Researcher: The target is a transglutaminase-like domain-containing protein from a Lachnospiraceae bacterium: MAEAYRGFKNGIGDCFTYFTVSQVLLDRAGIENIGLTREGGRTRHYWSLINCGEGWYHFDATPNKDHRESFYLTESEAEKLTEIRGNNYYVYDKTSIDVTPEE

The starting design is a 71-residue minibinder: GEEEELEEELEDLADLIENSKLTPKEVVDFFEEFLTAAANLGPDLSEEEKLKQVLKIFRKRFEKEAKKKKQ

Here is the predicted structure of the unmutated complex.
Amino acid sequence: MAEAYRGFKNGIGDCFTYFTVSQVLLDRAGIENIGLTREGGRTRHYWSLINCGEGWYHFDATPNKDHRESFYLTESEAEKLTEIRGNNYYVYDKTSIDVTPEE
Amino acid sequence: GEEEELEEELEDLADLIENSKLTPKEVVDFFEEFLTAAANLGPDLSEEEKLKQVLKIFRKRFEKEAKKKKQ
């Protein structure tokens, strides 16, 4: 709890709060999900990989009026958005997971 | 307190989702639609107030979709 509220002060808290809320809801919906954390960058960023039965896709629950495409991304789509947004936006440790997101 | 109220609203929404007849992909599409729309909430709201409103929008929209599925 304290870690989450510290994130709010630095703008990280928005994504962490939505990330944790989404995990609760995804779990209750029976949707397999894995939490990811940005590696590098200026601040922390949290999002998920999810599997609705057709493979693993990126899912970012942080509200973003400018980039509606933050939901249900392939690995290459997430890489493309990282190039556009900078700040290592969706860079993560691929060795920390034992699934392979869809390309 | 306020934290307990947020937890209760989240649990109520989780119950609605768990008991719904929506497919996993429909639940994800629902997230995408309403979190994107909720991003337009004003900048003057505290993050806690934003979360409360997002959860409320989710609940209202989800109840409407669940009702349509029954018909």

How does it sit?

Modeller: Every structure and outcome here is a computed prediction, untested by experiment. The binder's first helix lays Leu10, Leu13 and Ile17 around target Leu25, while its Glu11, Asp15 and Glu18 form salt bridges with target Arg28. The second helix covers a hydrophobic surface including target Leu26, Phe59 and Phe71. On the third, Glu47 lies near another negative charge, target Asp14.

Researcher: What happens with binder glutamate 11 to lysine, alanine 39 to aspartate and glutamate 47 to serine?

Modeller: Predicted binding is weaker. Asp39 hydrogen-bonds to the backbone of target Asn64, and Ser47 to target Asp14, but both give up packing. Lys11 cannot pair with target Arg28. The new hydrogen bonds apparently fail to compensate.

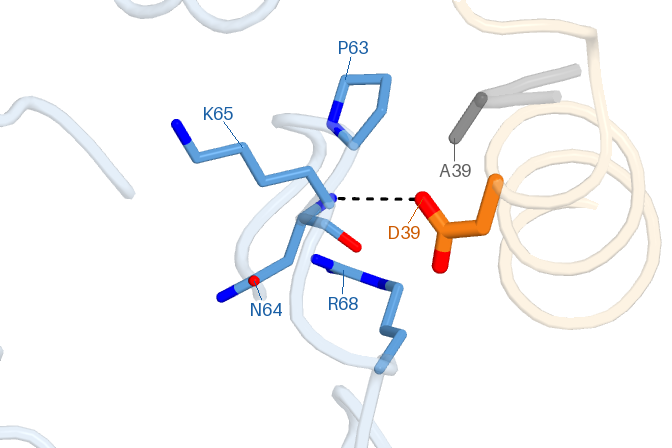
Alanine 39 to aspartate near target Pro63, Asn64 and Lys65, with the old side chain gray, the new one orange and target residues blue. Here and below, any dashes link polar atoms that lie close in one sampled model; the text goes by what most predictions agree on, which may be fewer bonds.

Researcher: And aspartate 15 to histidine, glutamate 18 to arginine and leucine 35 to valine?

Modeller: That design is computed to be unfavorable. Positions 15 and 18 lose their salt bridges to target Arg28, and Arg18 brings a like charge near it. The shorter Val35 meets target Pro63 instead of Tyr18. Either charge or packing could be responsible.

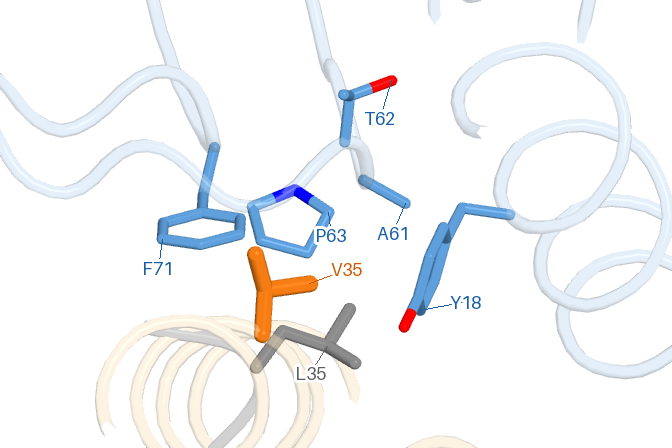
Leucine 35 to valine, with target Tyr18, Ala61, Pro63 and Phe71.

Researcher: What about glutamate 3 to aspartate, glutamate 11 to glutamine and glutamate 47 to arginine?

Modeller: A predicted loss, so the start remains the working design. Arg47 turns the repulsion with target Asp14 into a salt bridge but leaves target Phe8. Neutral Gln11 only grazes target Arg28, and Asp3 drops a faint contact with target Tyr5. Matching the charge at 47 is not enough in this combination.

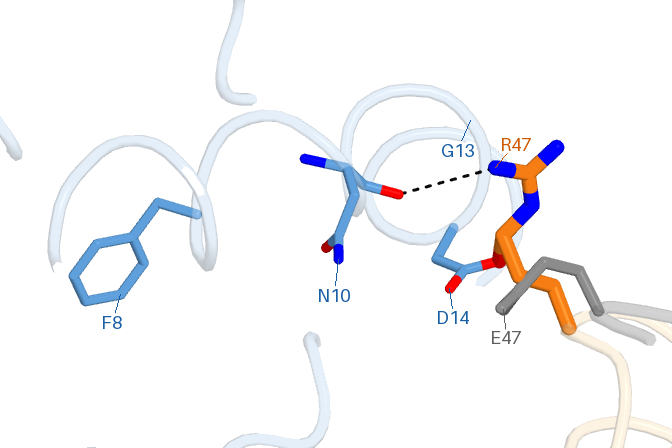
Glutamate 47 to arginine beside target Phe8 and Asp14.

Researcher: How about threonine 36 to aspartate, alanine 37 to threonine and alanine 38 to leucine?

Modeller: Predicted binding is stronger, and this becomes the working design. On the second helix, Thr36 only brushed target Phe71, whereas Asp36 forms a salt bridge with target Arg68. Leu38 reaches target Tyr18 and Pro63, which alanine did not. Thr37 makes no lasting contact, so the charge pair and added hydrophobic packing are the likelier contributors, though neither is isolated.

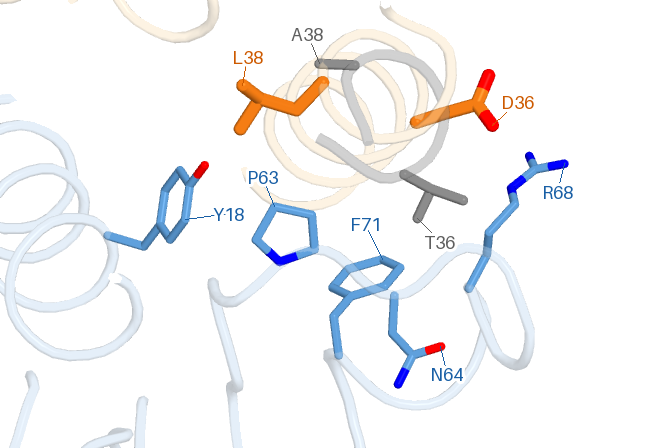
Alanine 38 to leucine and threonine 36 to aspartate, with target Tyr18, Pro63 and Arg68.

Researcher: From there, proline 43 to glycine, glutamate 47 to leucine and glutamine 53 to lysine?

Modeller: The combination is computed to be unfavorable. Leu47 rests against target Asp14 and Thr17, removing the repulsion but also the hydrogen bond that Glu47 makes to target Tyr18 in the working design. Positions 43 and 53 stay off the target. Glycine might loosen the binder's loop, but the contacts leave the cause open.

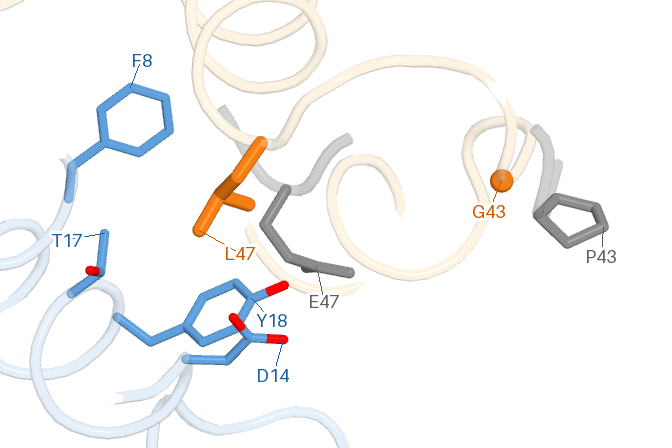
Glutamate 47 to leucine and proline 43 to glycine, with target Asp14, Thr17 and Tyr18.

Researcher: What do isoleucine 17 to valine, alanine 39 to glycine and asparagine 40 to alanine do?

Modeller: They give a predicted loss. Val17 keeps target Ala29 but no longer reaches Leu25, and Gly39 loses light contact with target Pro63 and Lys65. Position 40 is unengaged either way. Thinner packing, or glycine's tendency to destabilize helices, may explain it.

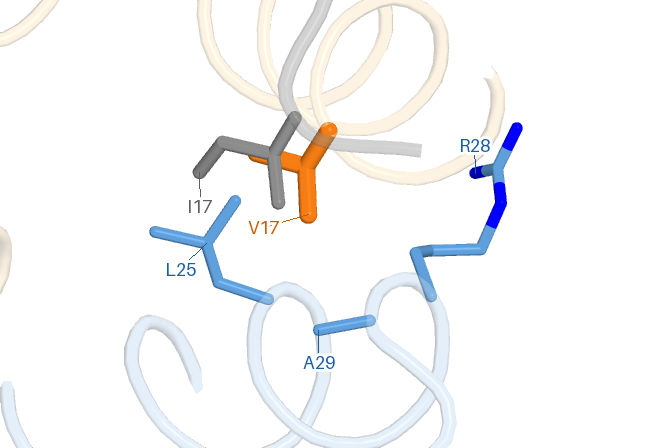
Isoleucine 17 to valine near target Leu25, Arg28 and Ala29.

Researcher: And valine 27 to isoleucine, phenylalanine 31 to isoleucine and glutamate 47 to leucine?

Modeller: Predicted binding is about the same, so the working design stays. Ile27 adds contact with target Ala29. Binder Ile31 holds target Leu25 and Leu26 but lets go of Ser22 and Phe59. Leu47 lies against target Phe8, Asp14, Thr17 and Tyr18 without glutamate's hydrogen bond. Gains and losses may cancel.

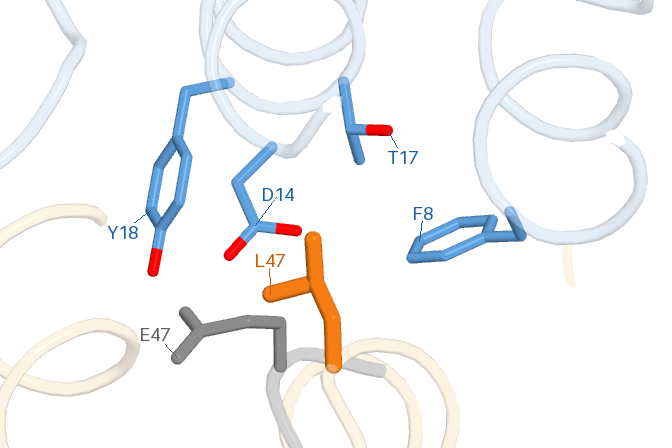
Glutamate 47 to leucine among target Phe8, Asp14, Thr17 and Tyr18.

Researcher: What of leucine 10 to tyrosine, phenylalanine 30 to tyrosine and alanine 39 to glutamate?

Modeller: A large predicted loss. The binder cannot be placed reliably, so its new contacts are unknown. Leu10 sat against target Val21, Val24 and Leu25, and Phe30 also met that leucine. Bulkier, more polar tyrosines may fit this patch badly, although Glu39 could also contribute.

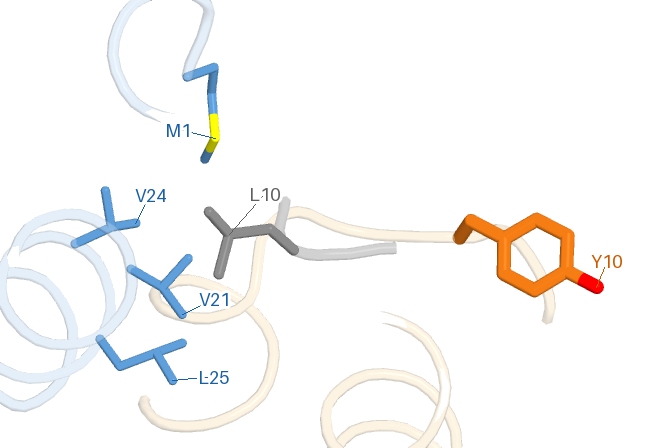
Leucine 10 to tyrosine, overlaid on the earlier design's pose, with target Val21, Val24 and Leu25.

Researcher: How do glutamate 11 to leucine, isoleucine 17 to tyrosine and glutamate 32 to tryptophan fare?

Modeller: Predicted binding is much weaker, and the binder shifts. Leu11 touches target Arg28 without a salt bridge, while Tyr17 loses isoleucine's hold on target Leu25 and Ala29. Trp32 simply meets target Phe71, as glutamate did. The large rings may be hard to accommodate.

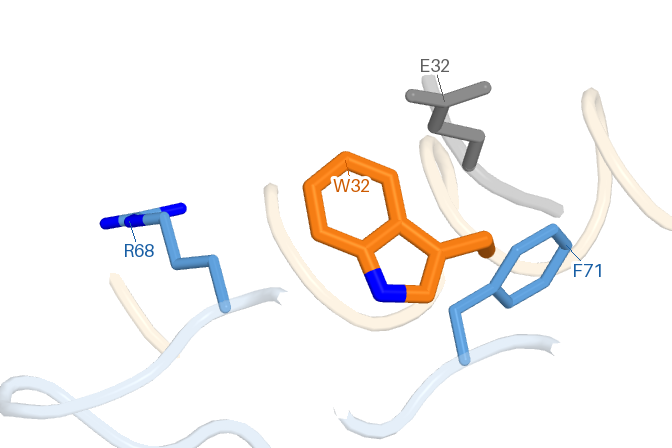
Glutamate 32 to tryptophan near target Arg68 and Phe71.

Researcher: And glutamate 7 to tyrosine, glutamate 18 to glutamine and aspartate 36 to asparagine?

Modeller: This is computed to be unfavorable. Tyr7 moves to target Tyr5, giving up target Met1 and a hydrogen bond to the backbone of target Ala2. Gln18 has a hydrogen bond to target Arg28 in place of a salt bridge, and Asn36 loses target Arg68. The amides resemble the acids in shape, which suggests that charge matters.

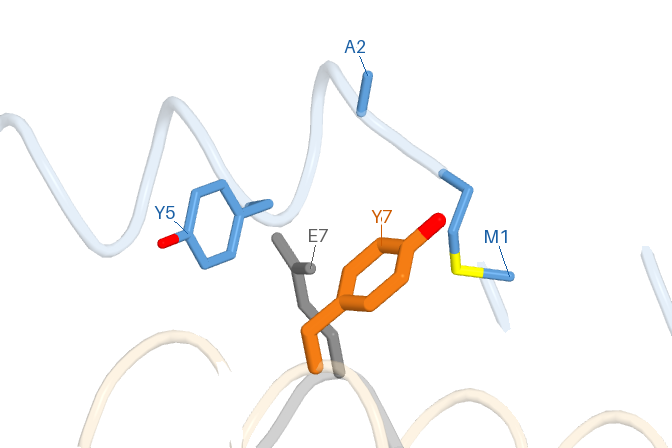
Glutamate 7 to tyrosine beside target Met1, Ala2 and Tyr5.

Researcher: What about proline 24 to lysine, phenylalanine 31 to isoleucine and glutamate 47 to phenylalanine?

Modeller: A large predicted gain, making this the working design. The binder settles differently, with Phe47 against target Phe16, Thr17, Tyr18 and Val21. An aromatic ring plausibly suits that mostly nonpolar patch better than an acid near target Asp14. Lys24 keeps proline's contact with target Cys52, adds target Ile31 and hydrogen-bonds to the backbone of target Gly30. Elsewhere, binder Leu6 reaches target Phe16, and Glu11 hydrogen-bonds to target Tyr5.

Binder Ile31 again touches only target Leu25 and Leu26. It appeared in the earlier neutral design too, which points toward Lys24 or Phe47, but the credit cannot be divided.

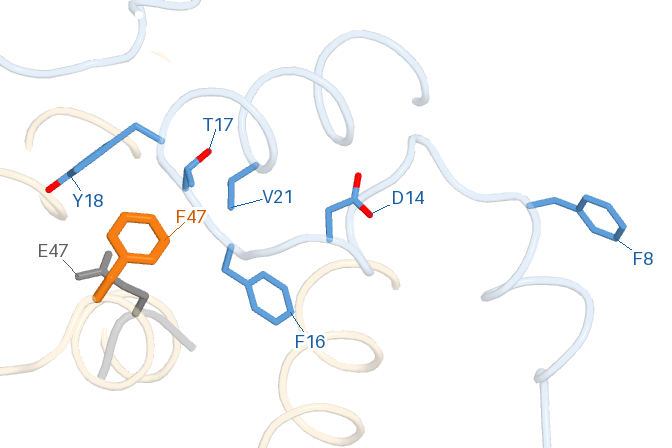
Glutamate 47 to phenylalanine among target Phe16, Thr17, Tyr18 and Val21.

Researcher: On that design, glutamate 11 to asparagine, glutamate 32 to lysine and leucine 35 to serine?

Modeller: These are computed to be strongly unfavorable, and the pose moves. Asn11 loses the bonds to target Tyr5 and Arg28. Lys32 hydrogen-bonds to the target backbone at Asp60 and Thr62, and Ser35 at Ala61, but both leave target Phe59. Serine also leaves target Phe71. Polar bonds seem a poor replacement for hydrophobic cover here.

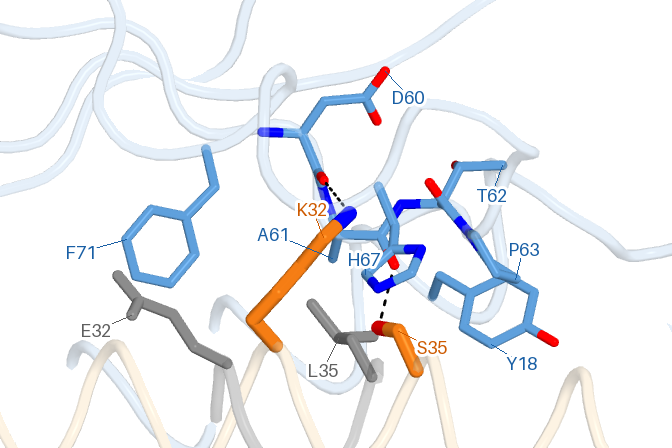
Glutamate 32 to lysine and leucine 35 to serine, with target Asp60, Ala61, Thr62 and Phe71.

Researcher: What follows from glutamate 3 to proline, isoleucine 17 to valine and glutamate 32 to lysine?

Modeller: Much weaker predicted binding. Lys32 keeps target Phe71 but loses Phe59, Val17 rests on target Ala29, and Pro3 skims target Tyr5 instead of Phe16. The binder shifts, pulling its Leu6 off target Phe16 and its Leu10 off target Leu25, so the harm may extend beyond the mutated sites.

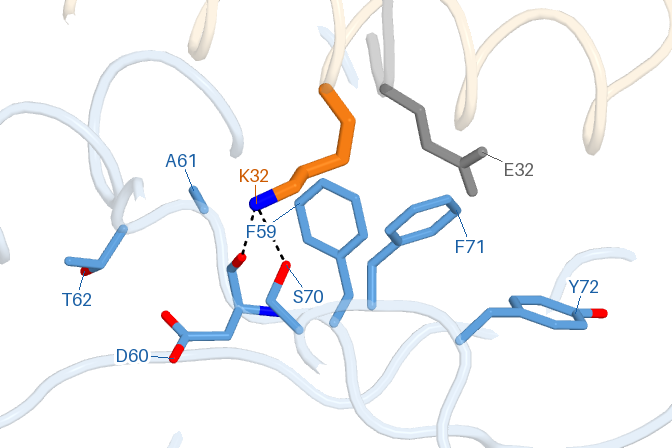
Glutamate 32 to lysine near target Phe59 and Phe71.

Researcher: And glycine 1 to glutamine, glutamate 8 to lysine and glutamate 11 to asparagine?

Modeller: Predicted binding is essentially unchanged, and the working design is kept. Positions 1 and 8 stay clear of the target. Asn11 gives up the bonds to target Tyr5 and Arg28, so these look dispensable here, perhaps because binder Asp15 and Glu18 remain to pair with the arginine.

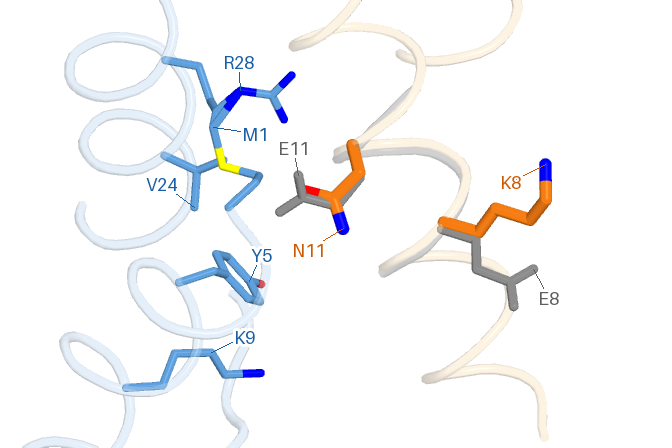
Glutamate 11 to asparagine and glutamate 8 to lysine, with target Tyr5, Val24 and Arg28.

Researcher: How about glutamate 3 to proline, glutamate 11 to asparagine and leucine 35 to serine?

Modeller: The predicted loss is large. In a shifted pose, Pro3 meets target Tyr5 and Asn11 meets target Met1. Ser35 again abandons target Phe59 and Phe71 while bonding to the target backbone. Since Asn11 was tolerated before, suspicion falls on the missing leucine, though proline could also disturb the first helix.

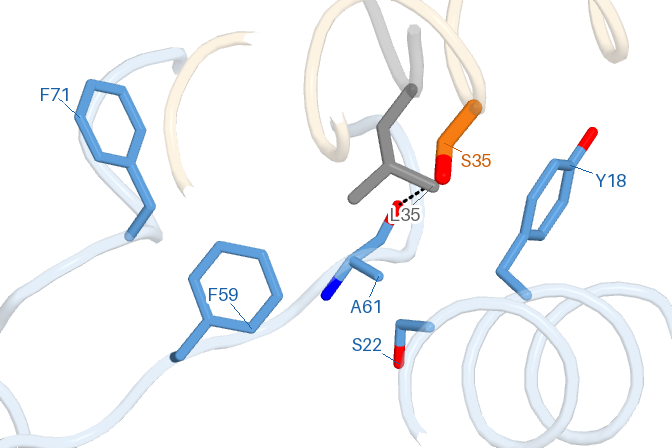
Leucine 35 to serine among target Tyr18, Phe59, Ala61 and Phe71.

Researcher: And glutamate 11 to asparagine, isoleucine 17 to valine and glutamate 32 to lysine?

Modeller: Predicted binding is far weaker. The binder moves, Asn11 retains only glancing contacts, Val17 loses its light touch on the target, and Lys32 again leaves target Phe59. Every design containing Val17 or Lys32 fares worse, so either could be responsible.

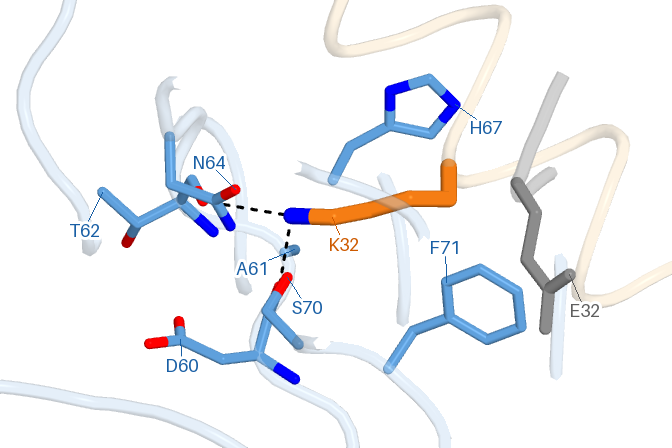
Glutamate 32 to lysine, with target Asp60, Thr62 and Phe71.

Researcher: Which design is best overall?

Modeller: The one carrying Lys24, Ile31, Asp36, Thr37, Leu38 and Phe47, with a confidently modelled interface and much stronger predicted binding than the start: GEEEELEEELEDLADLIENSKLTKKEVVDFIEEFLDTLANLGPDLSFEEKLKQVLKIFRKRFEKEAKKKKQ

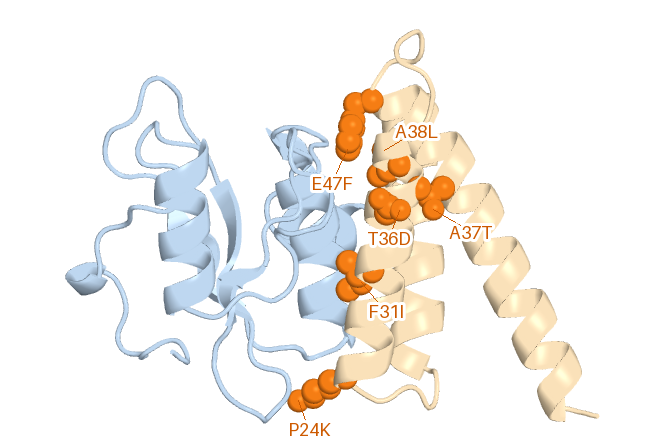
The final complex, with the target pale blue, the binder pale orange and side chains that differ from the start as orange spheres.

Researcher: So what does this target want from a binder?

Modeller: The predictions favor a broad hydrophobic face: binder Leu10 and Ile31 around target Leu25, Val28 and Leu35 over target Phe59, Leu38 on target Tyr18, and an aromatic ring at 47 against target Phe16 and Tyr18. Around it, they favor acids at binder positions 15 and 18 for target Arg28, Glu32 along target Phe59 and Phe71, and Lys24 reaching the backbone of target Gly30. Binder Asp36 ends up hydrogen-bonded to target His67, while position 11 appears more forgiving.

They disfavor designs that shrink binder Leu35, replace Ile17, put lysine or tryptophan at 32, or bring tyrosines to 10 and 30. Because the mutations come in groups, each preference is an inference.